Target: M67 family metallopeptidase from a Chloroflexota bacterium (the sequence may be one domain of it)

Target sequence: MKLSNTQLAQLIAHARRDAPNETCGLIGGKDQRALKIYPLKNTHATPRVNFYADPLELLAAFRDIEANGWEHLAIYHSHCATEAYPSETDIARAYYPDAAHLIISLADPEQPRTRAFRISAGQVTEISVEVSAAQ

Starting binder, a nanobody: QVQLQESGGGLVQAGGSLRLSCAASGSISSILYVGWYRQAPGKQRELVAVILIGGTYEADSVKGRFTISRDNAKNTVYLQMDSLRPEDTAVYYCNALVARRFLRDYWGQGTQVTVSS

Predicted complex (target, then binder):
Amino acid sequence: MKLSNTQLAQLIAHARRDAPNETCGLIGGKDQRALKIYPLKNTHATPRVNFYADPLELLAAFRDIEANGWEHLAIYHSHCATEAYPSETDIARAYYPDAAHLIISLADPEQPRTRAFRISAGQVTEISVEVSAAQ
Amino acid sequence: QVQLQESGGGLVQAGGSLRLSCAASGSISSILYVGWYRQAPGKQRELVAVILIGGTYEADSVKGRFTISRDNAKNTVYLQMDSLRPEDTAVYYCNALVARRFLRDYWGQGTQVTVSS
């Protein structure tokens, strides 16, 4: 999947702003290129180690993606203390098998890591993330 | 393709109950959410309730009276409508958003609910 430097900076900034709570959101786009980031409220009871996107905000984001004729490219969340790799919980809750799962790790706060995965039927496959200067 | 088949509408007295059903068929694993909307004469279509994989929402105007639920074995979403009021009279539409390559919006044909005083 393809991100601009500005989009990657937005994802990292969202993760840093919400730490030590996990952030979450959607990415809409076309032809594997991210076009809009949808930050969502994490309403999970234990948000430091889990995420649960607010249902009304999630619906509104899906509606906006549809209205633009885009794809649901990715769901994203942050790991504030662990590596950018899906946990057992992330795998069990992978409800969007056709979208990328993008994880932002702040385990090294000076060097955030962003990795993307496809998760289907408990199987995890890493996807390349291309970051470009072009908008 | 996803197909939506609605049932359960009709005429009911105020204070009564109805259960609307929305049966989904086809590429069901691609459905991101199923929702119920309603449209009264002369008014805009409004969201009543939605069920997503991650949770549910019911509109404030129906909270405590209407409950959205699903039966995964039957691939059917229900709207249980209790304590019905004349202002609940509307055409009720089932809606599904499906993720194939692009997001696609599917609507049922609507079912009339009429609540008499």

The structures and the effect of every replacement were computed, not measured: each effect was inferred from how favorably a structure prediction model rated the interface.

### Mutant 1: L103->P

L103, in the binder's CDR3 (residues are numbered sequentially along each chain), was replaced by proline. The mutant was predicted to bind about as well as the starting design, which remained the baseline. L103 had rested against F62, I65 and E66 of the target. P103 kept F62 and I65 and exchanged E66 for H72. Proline is smaller but still nonpolar, which probably let it stay in this largely greasy site.

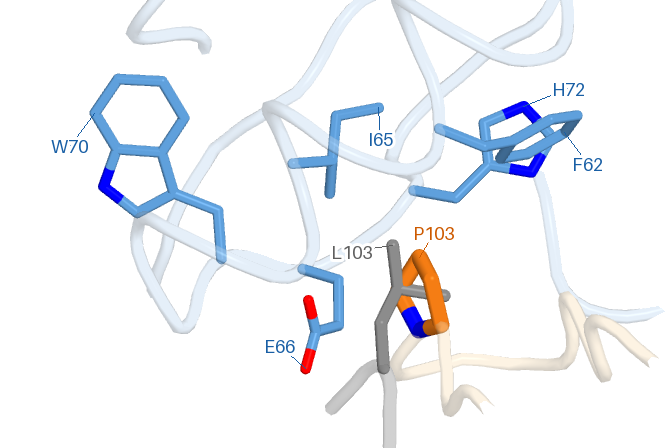
L103->P beside target residues F62, I65, E66, W70 and H72, with the old side chain in gray, the new one in orange and the target in blue. Throughout, dashed lines are the polar contacts of just the one model drawn; some don't hold up in repeat predictions, and the text doesn't count them.

### Mutant 2: L52->I/Y57->E

Two CDR2 residues of the binder were replaced together, L52 by isoleucine and Y57 by glutamate. The pair was computed to be unfavorable, and the baseline was kept. L52 had been buried against the target's P55, L58 and F62, while Y57 had covered L56. Neither new side chain was placed with confidence. A charged glutamate is a poor match for L56, but the pair alone cannot show which replacement did the harm.

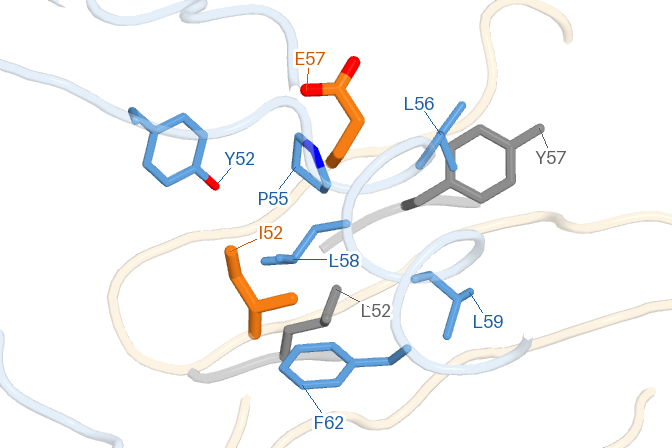
L52->I and Y57->E near target residues Y52, P55, L56, L58, L59 and F62.

### Mutant 3: L97->H

L97, in CDR3, was replaced by histidine. This mutant was less likely to bind, by the model, and the baseline did not change. L97 had sat against the target's F62 and E66, whereas the model could not settle on a position for H97. Histidine is more polar than leucine, so it was probably a weaker partner for the F62 ring.

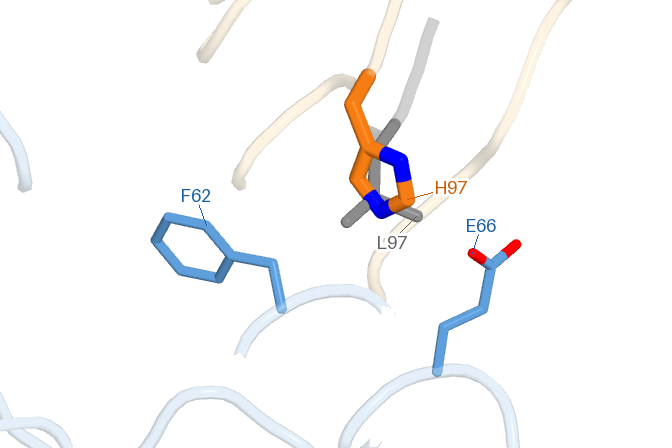
L97->H facing target residues F62 and E66.

### Mutant 4: I53->P

I53, in CDR2, was replaced by proline. The mutant came out ahead in the prediction and became the new baseline. The contact itself hardly changed: both I53 and P53 lay against Y95 of the target. The listed contacts therefore do not explain the gain. One possibility is that proline, the more rigid residue, held the loop in a suitable shape.

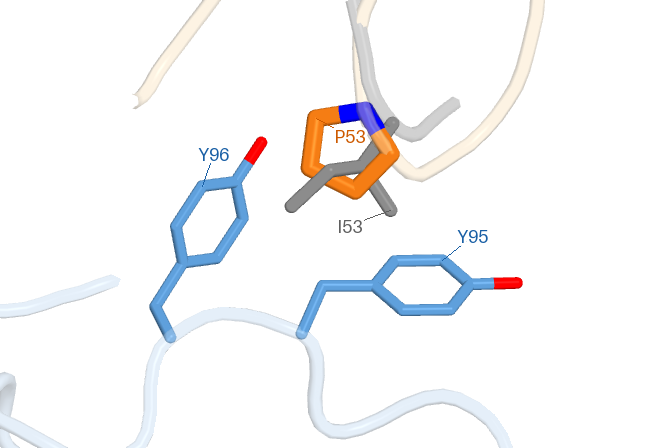
I53->P next to target residues Y95 and Y96.

### Mutant 5: T56->F

T56, also in CDR2, was replaced by phenylalanine. The predicted binding was essentially unchanged, so the baseline with P53 stood. T56 had made only marginal contact with the target's Y52, and F56 did little more, grazing Y52 and P55. Elsewhere, the binder's R101 gained a salt bridge with D31 of the target, while L47 lost its contact with L59. The large aromatic ring apparently found no real pocket here.

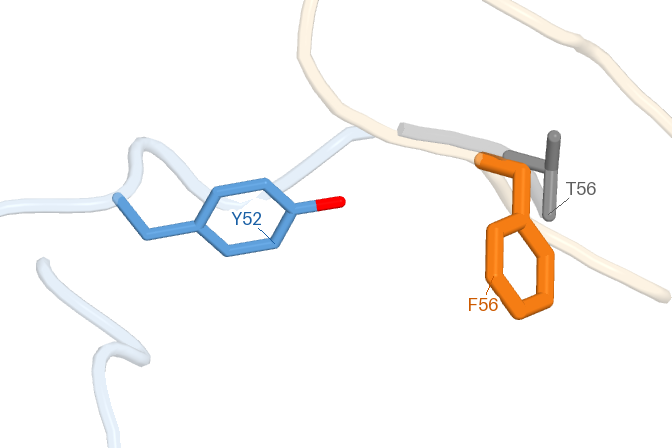
T56->F near target residue Y52.

### Mutant 6: G54->I

G54, at the tip of CDR2, was replaced by isoleucine. It was expected neither to help nor to hurt, and the baseline was retained. G54 had only skimmed the target's Y52 and Y95. I54 touched Y52, A53, L58 and Y95, and its backbone hydrogen-bonded to Y52. The added contacts brought no predicted benefit, and nothing in the contacts themselves shows why.

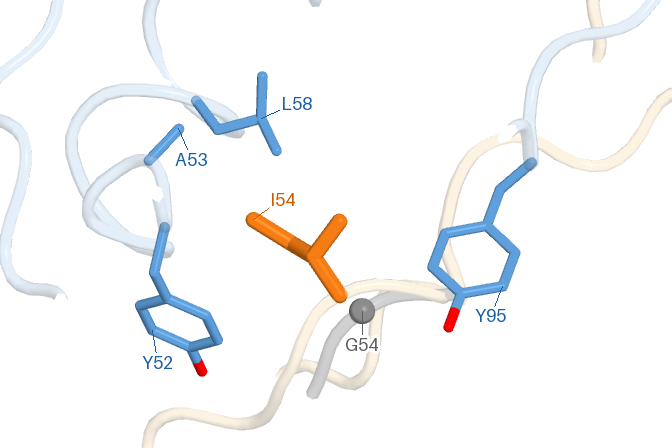
G54->I among target residues Y52, A53, L58 and Y95.

### Mutant 7: L32->Y/D105->E

L32 in CDR1 was replaced by tyrosine and D105 in CDR3 by glutamate. Together they were predicted to stabilize the complex, and the double mutant became the baseline. L32 had rested on the target's F62 and Y96. Y32 kept both, and added contact and a hydrogen bond with H72. E105 preserved the salt bridge that D105 had made with R63, though its negative charge also lay near E66. Tyrosine's mix of aromatic ring and polar group plausibly suited this site, but the two contributions were not separated.

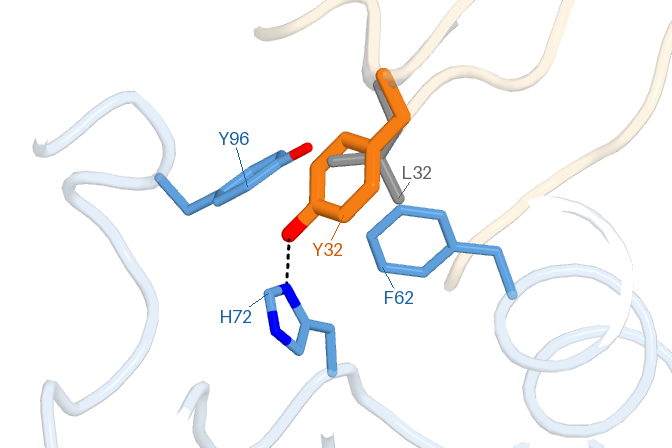
L32->Y beside target residues F62, H72 and Y96.

### Mutant 8: F102->R

F102, in CDR3, was replaced by arginine. The mutant was computed to be favorable and was carried forward as the baseline. F102 had covered G69, W70 and E71 of the target; R102 kept only G69. Meanwhile, the backbone of the binder's L103 formed a hydrogen bond with that of W70, and E105 came into contact with E66. A positive charge probably suited the acidic surroundings of E66 and E71, although no salt bridge from R102 was seen at this stage.

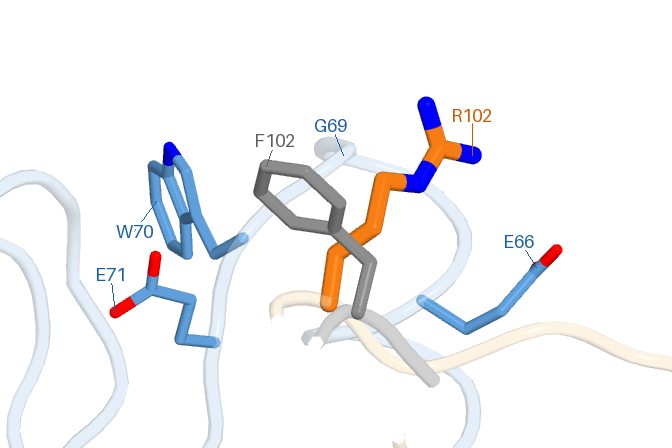
F102->R near target residues E66, G69, W70 and E71.

### Mutant 9: L52->I

L52 was replaced by isoleucine, this time alone. The mutant came out behind in the prediction, and the baseline was unchanged. L52 had lain against the target's P55, L58 and F62, but I52 made only slight contact with Y52 and L58. The binder's V50 also lost L59. Since both side chains are nonpolar and equal in size, the difference probably lay in shape: isoleucine branches closer to the backbone.

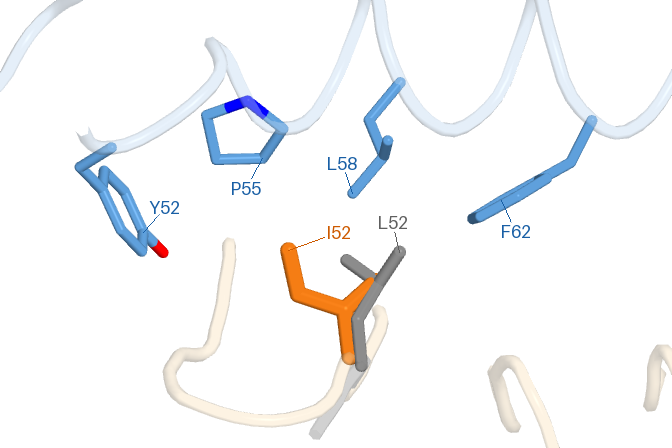
L52->I near target residues Y52, P55, L58 and F62.

### Mutant 10: G55->R

G55, in CDR2, was replaced by arginine. No clear change in binding was predicted, and the baseline stayed in place. G55 had made little more than passing contact with the target's Y52. R55 reached Y52, P55 and L58 and hydrogen-bonded to the backbone of A53, while the backbone bond from the binder's G54 to Y52 disappeared. The gains and the loss may have offset each other.

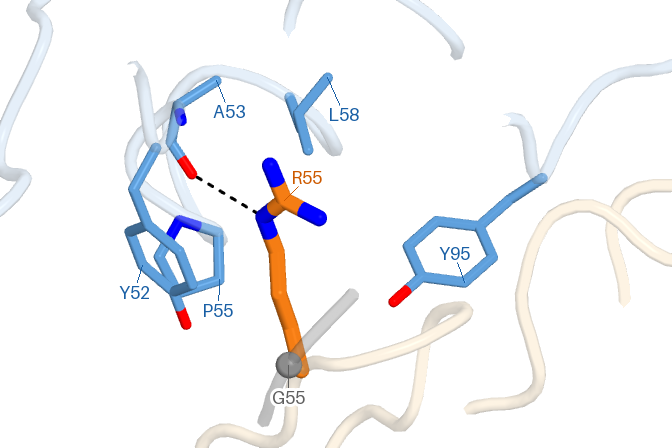
G55->R among target residues Y52, A53, P55, L58 and Y95.

### Mutant 11: A99->S/R104->Y

Two CDR3 residues of the binder were replaced, A99 by serine and R104 by tyrosine. The pair was more likely to bind, by the model, and became the baseline. Neither position changed its own contacts: residue 99 had no steady partner before or after, and residue 104 only brushed E66 of the target. The visible difference was at R102, which now formed a salt bridge with E66 and a hydrogen bond to its backbone. Removing the positive charge of R104 may have left E66 freer to pair with R102, but the replacements were not tested apart.

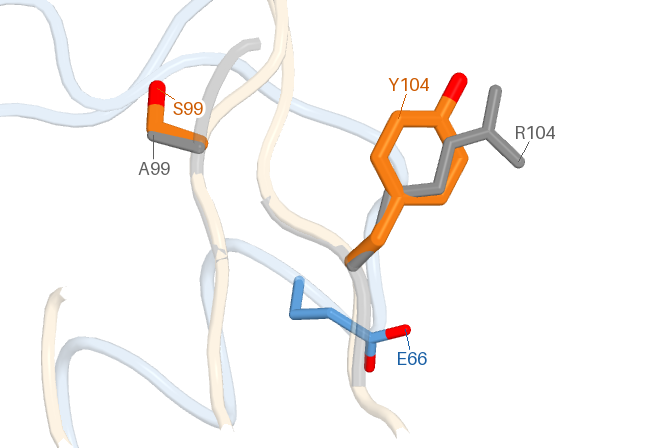
A99->S and R104->Y, with target residue E66.

### Mutant 12: Y32->M/L97->H

Y32 in CDR1 was replaced by methionine and L97 in CDR3 by histidine. The double mutant was predicted to destabilize the complex strongly, and the baseline was kept. M32 still touched the target's F62 and Y96 but lost H72, including the hydrogen bond. H97 bonded to E66 but gave up F62, and R102 lost its links to E66 and G69. Histidine at 97 had also been unfavorable alone, so it probably contributed; the share due to M32 is unknown.

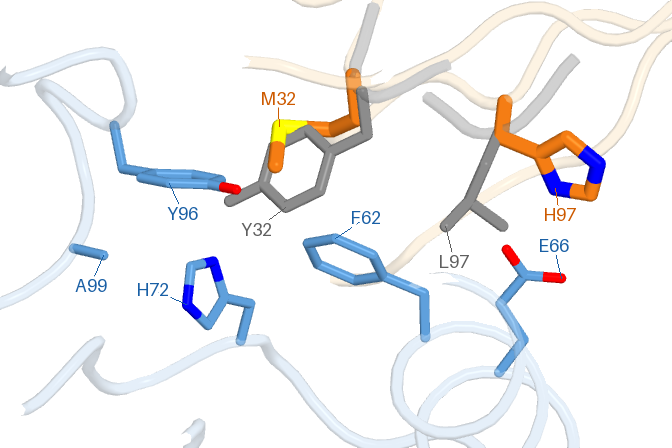
Y32->M and L97->H near target residues F62, E66, H72, Y96 and A99.

### Mutant 13: L103->P

L103 was again replaced by proline, now in the evolved baseline. The replacement was computed to be highly unfavorable, and the baseline stood. By this stage L103 touched F62, I65, E66 and H72 of the target and shared a backbone hydrogen bond with W70. P103 kept none of this. In the starting design, proline had retained most of the packing and there had been no W70 bond to lose, which may be why it was tolerated there.

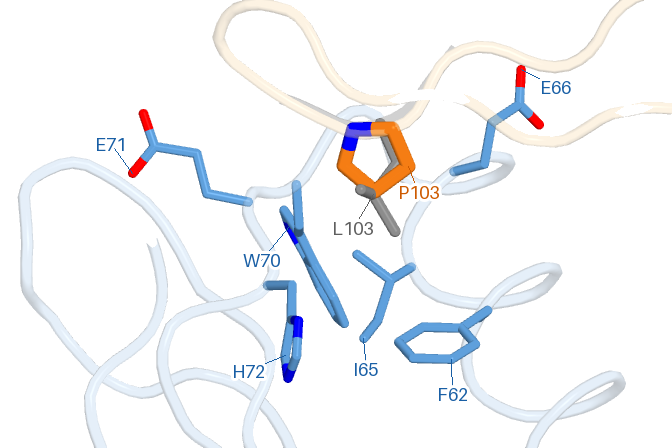
L103->P near target residues F62, I65, E66, W70, E71 and H72.

### Mutant 14: Y104->H

Y104, in CDR3, was replaced by histidine. The model rated the two as nearly equal, and the baseline was not replaced. Both side chains made only slight contact with the target's E66. R102 lost its salt bridge and hydrogen bond to E66, yet predicted binding held, which suggests that those bonds were not decisive by themselves.

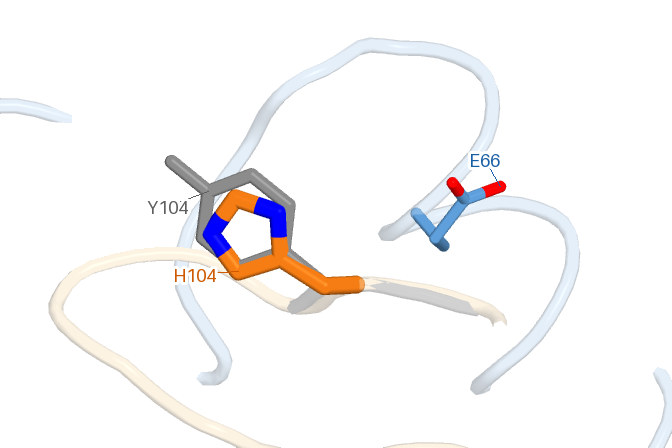
Y104->H near target residue E66.

### Mutant 15: S30->K/L103->M

S30 in CDR1 was replaced by lysine and L103 in CDR3 by methionine. Together they were expected to hurt binding, and the baseline remained. K30 gained a salt bridge with D98 of the target, where S30 had made only faint contact. M103 kept F62, I65, E66 and the backbone bond to W70, but lost H72. The new salt bridge evidently did not make up for whatever was lost, and the pair does not reveal which replacement was responsible.

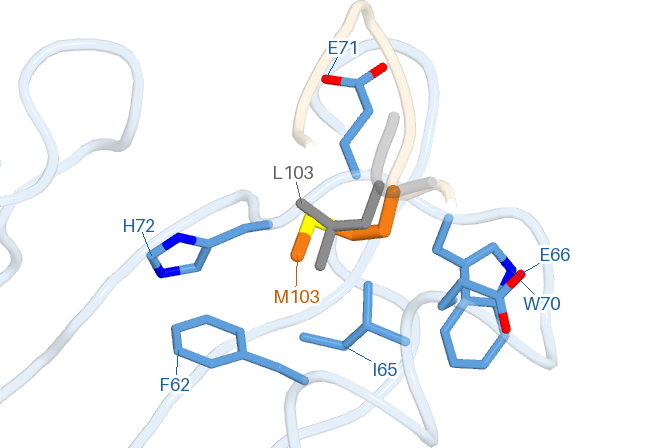
L103->M near target residues F62, I65, E66, W70, E71 and H72.

### Mutant 16: R101->K/E105->T

Two CDR3 residues were replaced, R101 by lysine and E105 by threonine. The mutant was predicted to be on a par with the baseline, which was left as it was. K101 settled against the target's E71, which R101 had only grazed. T105 lost the salt bridge with R63 and most of the contact with E66. Uncharged threonine also removed the repulsion between E105 and E66, which may have balanced the loss.

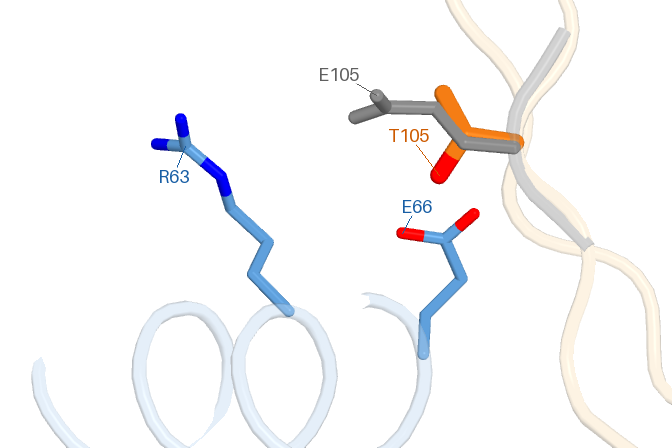
E105->T near target residues R63 and E66.

### The best design

The best design overall was mutant 11, which carried L32->Y, I53->P, A99->S, F102->R, R104->Y and D105->E. It was predicted to bind far better than the starting design.

Final binder sequence: QVQLQESGGGLVQAGGSLRLSCAASGSISSIYYVGWYRQAPGKQRELVAVILPGGTYEADSVKGRFTISRDNAKNTVYLQMDSLRPEDTAVYYCNALVSRRRLYEYWGQGTQVTVSS

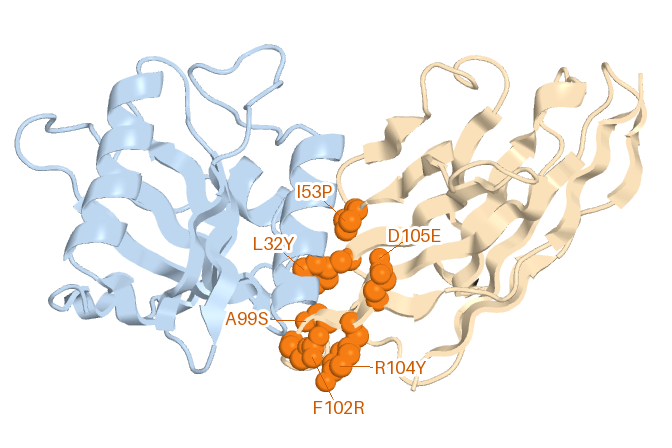
The whole final complex, with the target in pale blue, the binder in pale orange and the side chains that differ from the start as orange spheres.

### What this target wants from a binder

The predictions favor a nonpolar core set against the target's helices, around L58, L59, F62 and I65. Leucine was the best residue tried at binder positions 52, 97 and 103. Isoleucine at 52 and histidine at 97 were each unfavorable alone. Proline at 103 was tolerated at first but very costly once L103 had its fuller set of contacts; methionine there was tested only alongside S30->K.

Around this core, the predictions favor proline at 53, against Y95, and arginine at 102, near the acidic E66 and E71. Tyrosine at 32 suits a site with both aromatic and polar partners (F62, Y96 and H72), though it was never tested alone. Serine at 99 and tyrosine at 104 helped as a pair, and histidine at 104 did about as well.

Positions 54, 55 and 56 tolerated larger side chains without predicted gain, so filling space there is a low priority. An acid at 105 can pair with R63 but also sits close to E66, and its loss, together with R101->K, cost nothing clear. The main things to avoid are polar or poorly shaped replacements in the leucine core, and counting a new salt bridge or hydrogen bond as an improvement in itself.